The starting design is an antibody Fv modelled against isochorismatase from Mycobacteriales.

Target sequence: MSSTVDRARIVRDVAEVLSMRAEQLGDDTDLTDEGLDSVRLMMLVEQWRADGADADFAELAEEQTVNAWVEVLCSR

Starting design: VH: QVQLVQSGAEVKKPGSSVKVSCKASGGTSDNFNIHWVRQAPGQGLEWIGRIAAIFDIANYNQKFKGRATITADKSTSTAYMELSSLRSEDTAVYYCARILRGYSNAFAYWGQGTLVTVSS VL: QIQLTQSPSSLSASVGDRVTITCSASSSITDLYWYQQKPGKAPKAWIYYASNLYSGVPSRFSGSGSGTDYTLTISSLQPEDFATYYCQQKYRLLSTFGGGTKVEIK

Predicted complex (target, then binder):
């Protein structure tokens, strides 16, 4: 398993917490329409922090799409 | 099943504000996201903005930033859209809409529409 | 912000005709939707992800396209198909609609 938080990892982890198949998840899908809530977002933040990402709940909550999260998590 | 019921028609003067409500009922989720779309007489559909009630975060079409305010009351499953500084071109039917959960992502559920007429 | 241009803005056709409506995006998109609207009624979801028919939509409707160019086709126009059709895209948490194509009886 990769410990790097990249786009592929983000898509996979998001699909898992939302109980979706990865191919059902578009890069601009509004994750809150697919059931993202505070509990699921915190689960993602915690596991990505455990793998060394600078993940922040409030920052990710600003725009809940894969594209937005890739920008936040992968550009630094 | 999922229903969206909007508040009744309103007649407003230029320069005033209007607040339209949209009550969501039915469905299987405690969360709700509401989109607002308007349609002026004889014109096309225009997306205004949306709110994710769980995070209390709204996003707007740039055209309406500064004039539109979208809010939600989770306890009543009701969303609100307020449009300020009304002008005659704001005369339209205002719809609330909701996405069907899953991979369809289309606006599958629409309110009945609220006619807002702006006239002096 | 992504703009959607629909063509034609209106058309007249006879029952049985093949009708094609286009939607062009100002930049590449992945998620395009179609809606049908009849006068005095809210729009109905019709096609999602460019080519998938929404539940209850007749098989004479089809959608295709990718990138910037998308089409909705009615293989054999029926009386109940006279309506206005709108395309829609979503990008991040923002959305836009095309200007609509009114399909009228000849």

Binder residues carry H: for the heavy chain or L: for the light chain, and residues without a prefix belong to the target. Numbering is sequential along each chain.

The Fv sits over an acidic stretch of the target. H:Arg50 forms a salt bridge with Asp30, H:Asn33 hydrogen-bonds to Thr32 and Asp33, and CDR-H3 reaches Glu34. To one side, H:Ile54 and H:Phe55 lie against Asp37, while CDR-L3 meets Asp28 and Glu63.

Nothing was measured in a lab: all structures and outcomes here are computed predictions. Each mutant is compared with the baseline, the best design so far, which changes only when a mutant ranks better.

## Mutant 1

What does H:I99D + L:Y91N do in CDR-H3 and CDR-L3?

Result: The mutant ranks worse. In the baseline, H:Ile99 rests against Asp33 and L:Tyr91 against Asp28. The mutant cannot be placed reliably, so its contacts are unknown. A carboxylate beside Asp33 may be repelled, but losing the tyrosine ring could also matter.

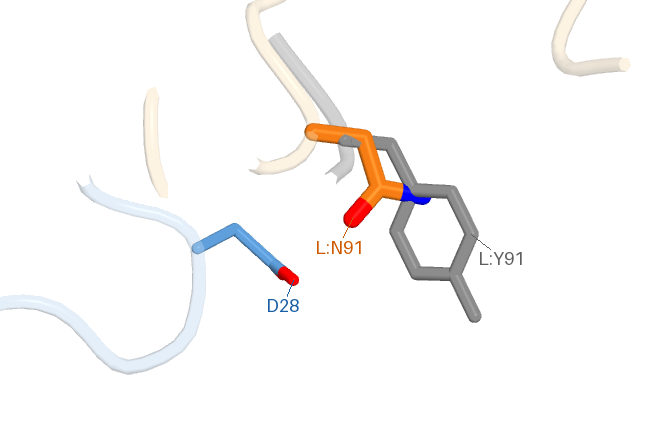
L:Y91N near Asp28, overlaid on the baseline pose, with the old side chain gray, the new one orange and target residues blue. In every panel, a dashed line is a polar contact in that particular model; the text counts only contacts that most of the models share.

## Mutant 2

How does L:L93S fare in CDR-L3?

Result: It ranks about the same. Leucine contacts Asp30, Glu63 and Thr65, whereas the smaller serine only grazes Glu63, Gln64 and Thr65. New hydrogen bonds, from H:Arg50 to Gln64 and from L:Tyr49 to the Gly26 backbone, may offset the lost packing.

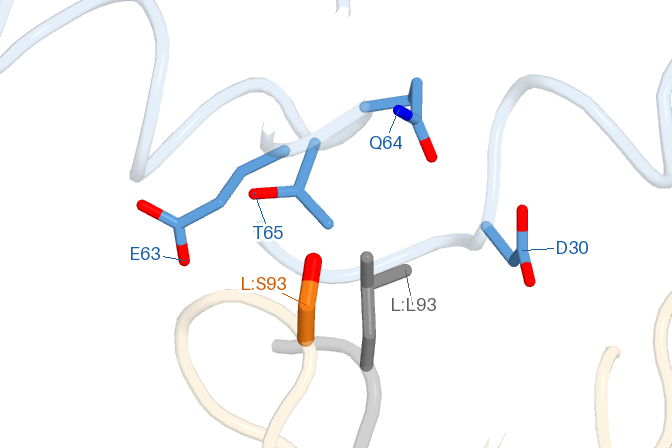
L:L93S beside Asp30, Glu63, Gln64 and Thr65.

## Mutant 3

What happens when H:R50H + H:R101Y replaces arginines in CDR-H2 and CDR-H3?

Result: This pair ranks worse. H:Arg50 normally bonds to Asp30 and Thr32, and H:Arg101 to the Glu34 backbone. No dependable arrangement emerges for the replacements. Giving up two positive charges plausibly hurts against an acidic surface, though neither mutation is tested alone.

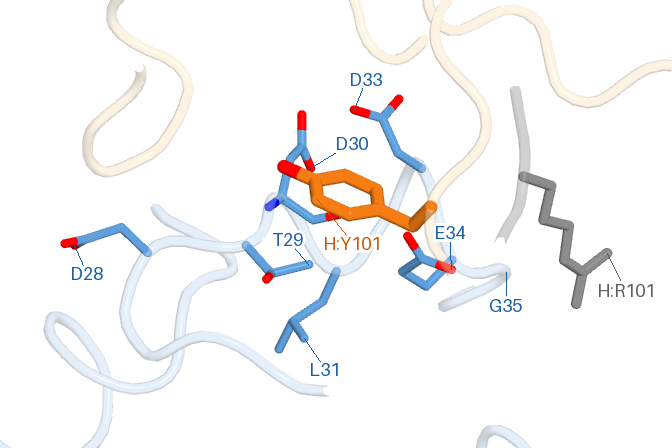
H:R101Y overlaid on the baseline pose near Asp33, Glu34 and Gly35.

## Mutant 4

What is the effect of H:F55V in CDR-H2?

Result: Valine ranks worse. The phenylalanine ring spans Thr32, Asp37, Ser38, Leu41 and Gln64. Valine is also hydrophobic but probably too short to cover that patch, although the mutant's placement is too uncertain to show this.

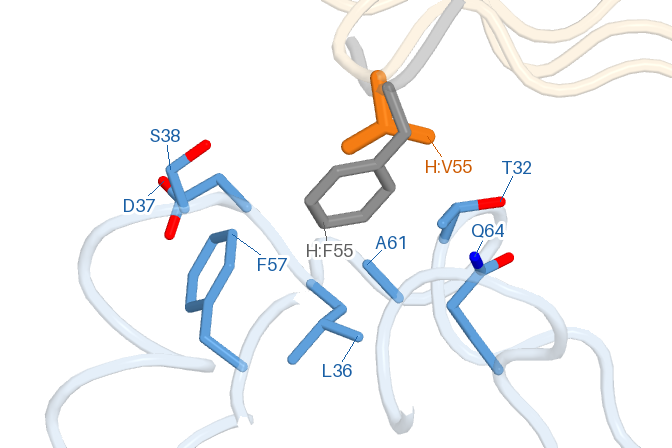
H:F55V overlaid on the baseline pose among Thr32, Asp37, Ser38 and Gln64.

## Mutant 5

How does H:N105H + L:L93S, in CDR-H3 and CDR-L3, compare?

Result: It ranks worse, and its position on the target is unresolved. H:Asn105 only brushes Thr29, Asp33 and Glu34 in the baseline. Since L:L93S alone is neutral, suspicion falls on the bulkier histidine or on the combination.

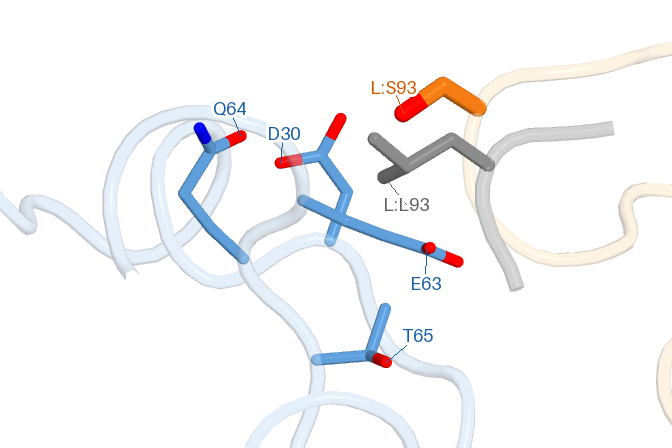
L:L93S in this double mutant, with Asp30, Glu63, Gln64 and Thr65.

## Mutant 6

What follows from changing two CDR-L3 neighbours with L:R92T + L:L93Y?

Result: The design ranks worse. L:Arg92 makes salt bridges with Glu63 and Glu71, which uncharged threonine cannot replace. Tyrosine might also crowd the leucine's place beside Asp30 and Glu63. With no trustworthy model of the new contacts, either explanation remains possible.

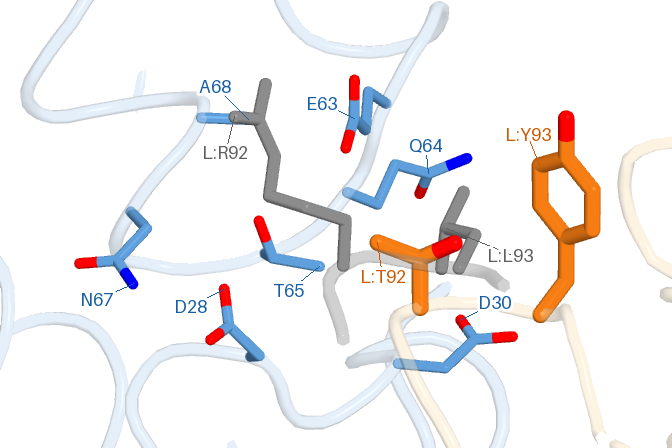
L:R92T + L:L93Y near Asp28, Asp30, Glu63 and Ala68.

## Mutant 7

Where does H:N33R + H:F55N, in CDR-H1 and CDR-H2, rank?

Result: It ranks worse than the baseline. The pair replaces both the compact amide bonded to Thr32 and Asp33 and the ring that reaches Leu41. The new geometry is uncertain, but added positive charge evidently does not make up for the changes.

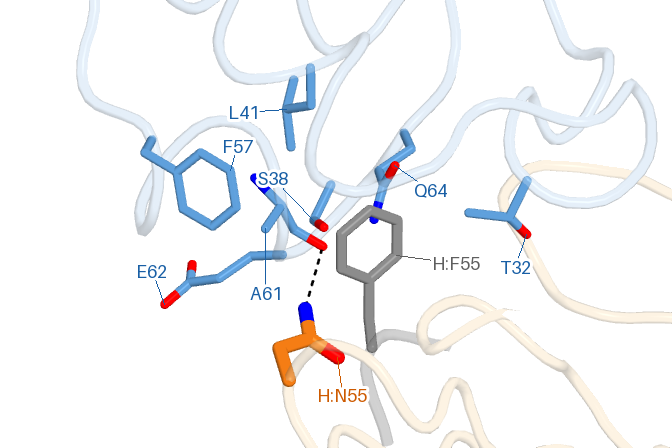
H:F55N with Thr32, Ser38, Leu41, Phe57 and Gln64.

## Mutant 8

What does a larger ring do in H:F55W?

Result: The ranking is essentially unchanged. Tryptophan keeps the contacts with Thr32, Asp37, Ser38 and Gln64, trading Leu41 for Phe57 and Ala61. Taken with the valine result, this suggests that the patch suits a broad aromatic face. Phenylalanine stays.

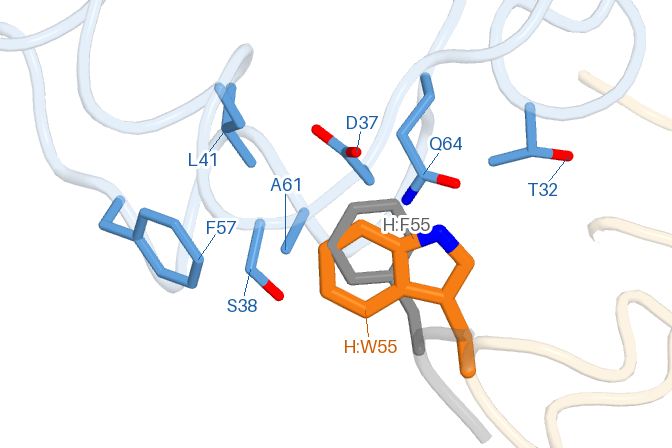
H:F55W among Thr32, Leu41, Phe57, Ala61 and Gln64.

## Mutant 9

How does CDR-H2 respond to H:A53S + H:I54V?

Result: The mutant ranks roughly level with the baseline. Neither H:Ala53 nor its serine replacement has a lasting target contact. H:Val54 keeps isoleucine's contact with Asp37 and adds Thr32, leaving the chemistry there much as it was.

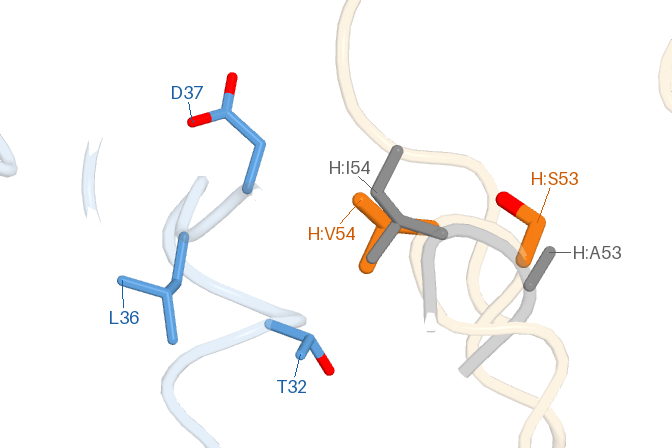
H:A53S + H:I54V near Thr32, Leu36 and Asp37.

## Mutant 10

What comes of H:S29D + L:D31E in CDR-H1 and CDR-L1?

Result: The pair ranks better and becomes the baseline. L:Asp31 makes no consistent contact, but glutamate, one carbon longer, lies against Asp28 and hydrogen-bonds to the Thr29 backbone. Neither H:Ser29 nor H:Asp29 engages the target steadily, so the extra reach in the light chain is the likelier cause.

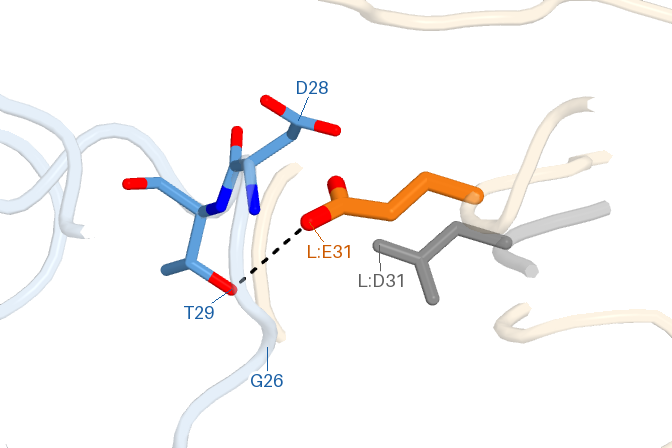
L:D31E beside Gly26, Asp28 and Thr29.

## Mutant 11

What does H:I54D + H:I57L do in CDR-H2?

Result: It ranks better, and both mutations carry forward. H:Asp54 still touches Asp37 and now hydrogen-bonds to the side chain and backbone of Ser38, which isoleucine's side chain cannot do. Ser38 lies at the start of a helix, where exposed backbone NH groups often welcome a carboxylate.

H:Leu57 only skims Ala61 and Glu62, loosening isoleucine's contact with Glu62, so the aspartate seems the more probable contributor. Elsewhere, H:Asn33 and H:His35 gain hydrogen bonds, while L:Arg92 loses its bridge to Glu71.

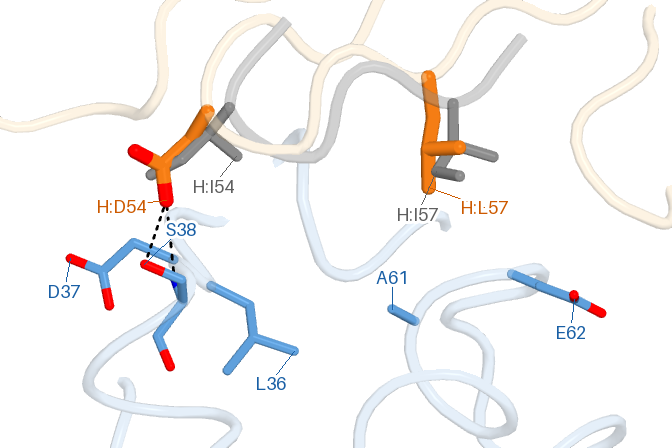
H:I54D + H:I57L with Asp37, Ser38, Ala61 and Glu62.

## Mutant 12

How does H:R50G + L:Y91N fare in CDR-H2 and CDR-L3?

Result: This mutant ranks far worse and has no reliable placement. Glycine removes the side chain that pairs with Asp30 and bonds to Thr32, and asparagine removes the ring against Asp28. Both positions also change in earlier losing pairs, but their separate shares are unknown.

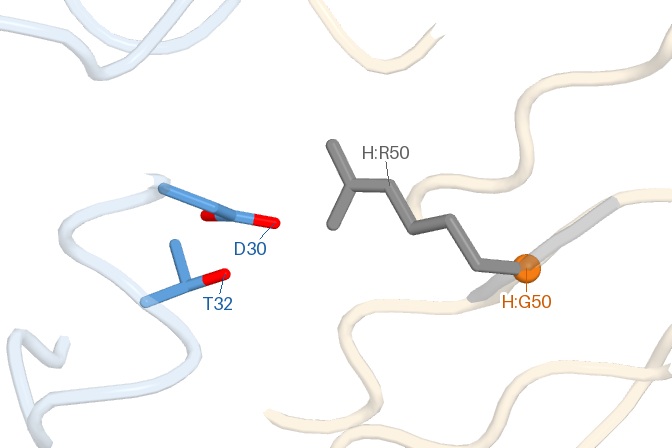
H:R50G overlaid on the baseline pose beside Asp30 and Thr32.

## Mutant 13

What happens with H:D29F + H:L57I in CDR-H1 and CDR-H2?

Result: The ranking hardly moves, so the baseline stands. H:Phe29, like the aspartate, finds no steady partner. The restored H:Ile57 leans on Ala61, and H:Asn105 gains a bond to the Asp30 backbone. This suggests that the two mutated positions contribute little to the earlier gains.

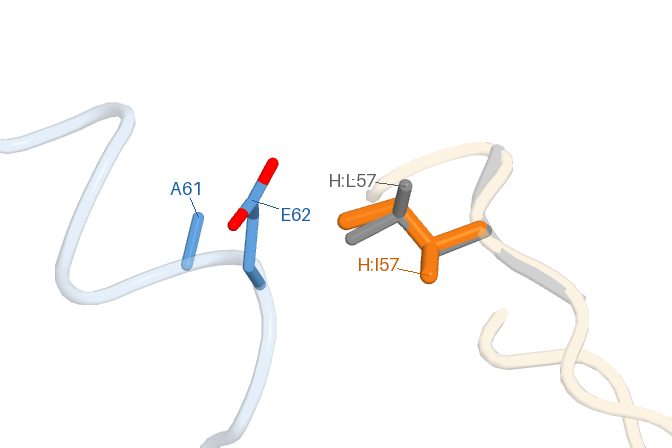
H:L57I next to Ala61 and Glu62.

## Mutant 14

What is the effect of H:N33Y + L:Y49S in CDR-H1 and CDR-L2?

Result: Together they rank worse. H:Asn33 hydrogen-bonds to both Thr32 and Asp33, whereas tyrosine loses Thr32 and bonds to the Asp33 backbone. L:Ser49 drops the bond that L:Tyr49 makes to Thr29, and H:Asp54 comes close to the like charge of Asp37. Any of these changes could contribute.

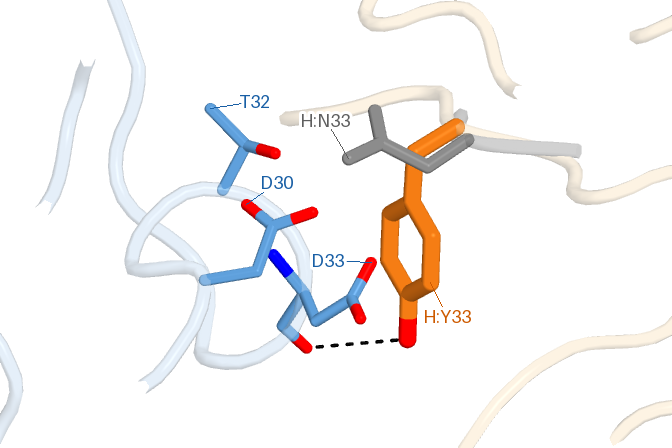
H:N33Y with Asp30, Thr32 and Asp33.

## Mutant 15

How does L:L93S fare on the current baseline?

Result: Here it ranks better and is kept. Serine gives up leucine's packing against Asp30 and Glu63, retaining only a faint touch on Asp30. Elsewhere, L:Lys90 gains a salt bridge with Asp33, H:Phe55 reaches Phe57 and H:Asn31 meets Gly35, while hydrogen bonds to Asp28, Asp33 and Glu34 are lost.

The smaller side chain may let the Fv settle differently. Because the same mutation is neutral in the starting design, its benefit appears to depend on the mutations adopted since.

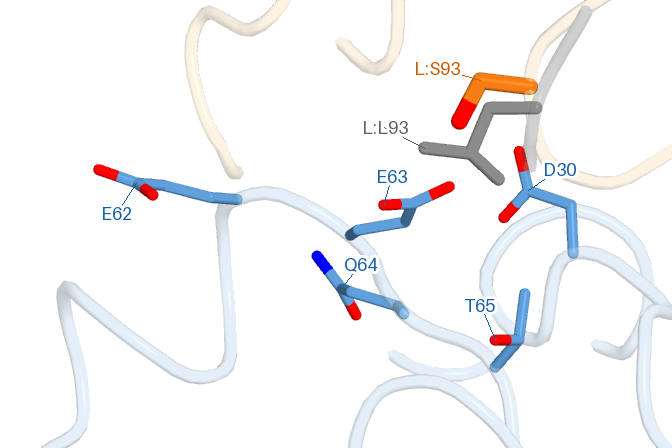
L:L93S near Asp30, Glu62, Glu63 and Thr65.

## Mutant 16

What happens when H:D30S + H:D54V removes acids from CDR-H1 and CDR-H2?

Result: The design ranks far worse. H:Asp30 sits near the similarly charged Asp37, and serine removes that pairing without adding a contact. H:Val54 still touches Asp37 but loses the hydrogen bonds to Ser38, which probably outweighs any relief from repulsion.

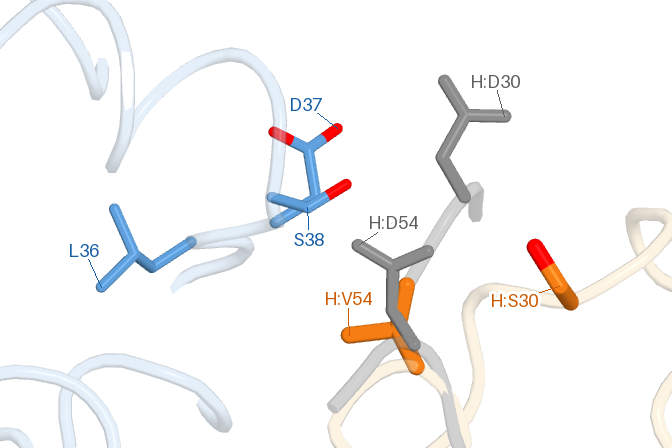
H:D30S + H:D54V by Leu36, Asp37 and Ser38.

## Mutant 17

What does the longer amide of H:N33Q do in CDR-H1?

Result: It ranks on a par with the baseline, and asparagine stays. Glutamine keeps a hydrogen bond to Thr32 but loses those to Asp33 and the Thr32 backbone. New contacts, from H:Asn105 to Asp33 and from the L:Ser93 backbone to Glu63, may compensate.

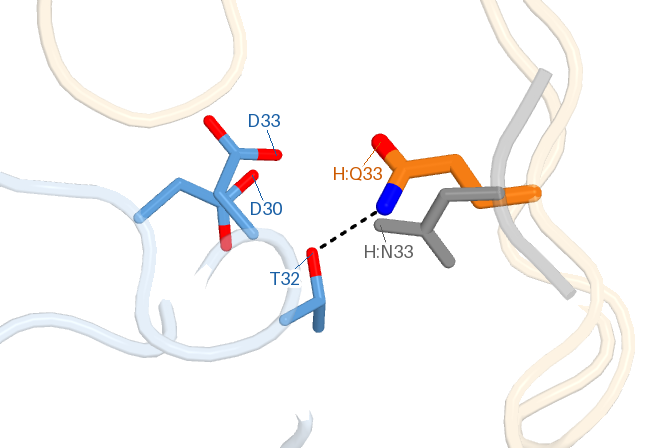
H:N33Q with Asp30, Thr32 and Asp33.

## Mutant 18

Where does H:D54V rank on its own?

Result: It ranks far worse. Valine keeps the Asp37 contact but loses Ser38, and neighbouring H:Phe55 loses Phe57 and Ala61. This mutation alone is therefore enough for a large drop, supporting the idea that the aspartate's bonds to Ser38 anchor CDR-H2.

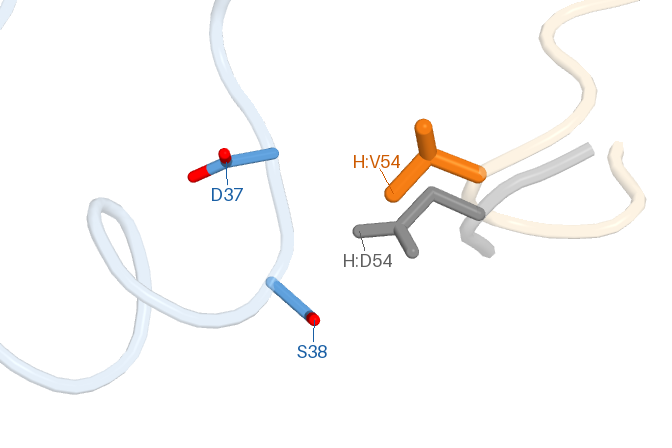
H:D54V beside Asp37 and Ser38.

## The final design

The best design is mutant 15, which ranks far better than the start and has a confidently predicted interface. It carries H:S29D + H:I54D + H:I57L + L:D31E + L:L93S.

Final design: VH: QVQLVQSGAEVKKPGSSVKVSCKASGGTDDNFNIHWVRQAPGQGLEWIGRIAADFDLANYNQKFKGRATITADKSTSTAYMELSSLRSEDTAVYYCARILRGYSNAFAYWGQGTLVTVSS VL: QIQLTQSPSSLSASVGDRVTITCSASSSITELYWYQQKPGKAPKAWIYYASNLYSGVPSRFSGSGSGTDYTLTISSLQPEDFATYYCQQKYRSLSTFGGGTKVEIK

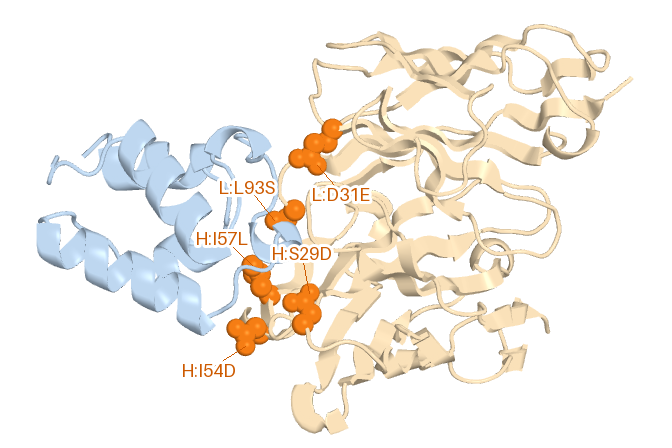
The whole final complex, with the target pale blue, the binder pale orange and side chains that differ from the start as orange spheres.

## What this target wants

The predictions most clearly favor two neighbours in CDR-H2: H:Asp54, to accept hydrogen bonds from Ser38, and a large aromatic at H:55, either phenylalanine or tryptophan, to cover the patch around Thr32 and Gln64. At H:33 they favor an amide that bonds to Thr32.

Evidence from paired mutations also supports keeping H:Arg50, H:Arg101 and L:Arg92 against the acidic surface, H:Ile99 against Asp33 and L:Tyr91 against Asp28, with L:Glu31 reaching Thr29. A small serine at L:93 helps once the other adopted mutations are present, while H:29, H:53 and H:57 seem tolerant of the changes tried.

The predictions disfavor valine at H:55, a hydrophobic replacement for H:Asp54 and, less certainly, bulky residues at H:33 or loss of the interface arginines. They also argue against removing acids simply because the target is acidic, since a carboxylate with a well-placed hydrogen-bond partner can be central to the modelled interface.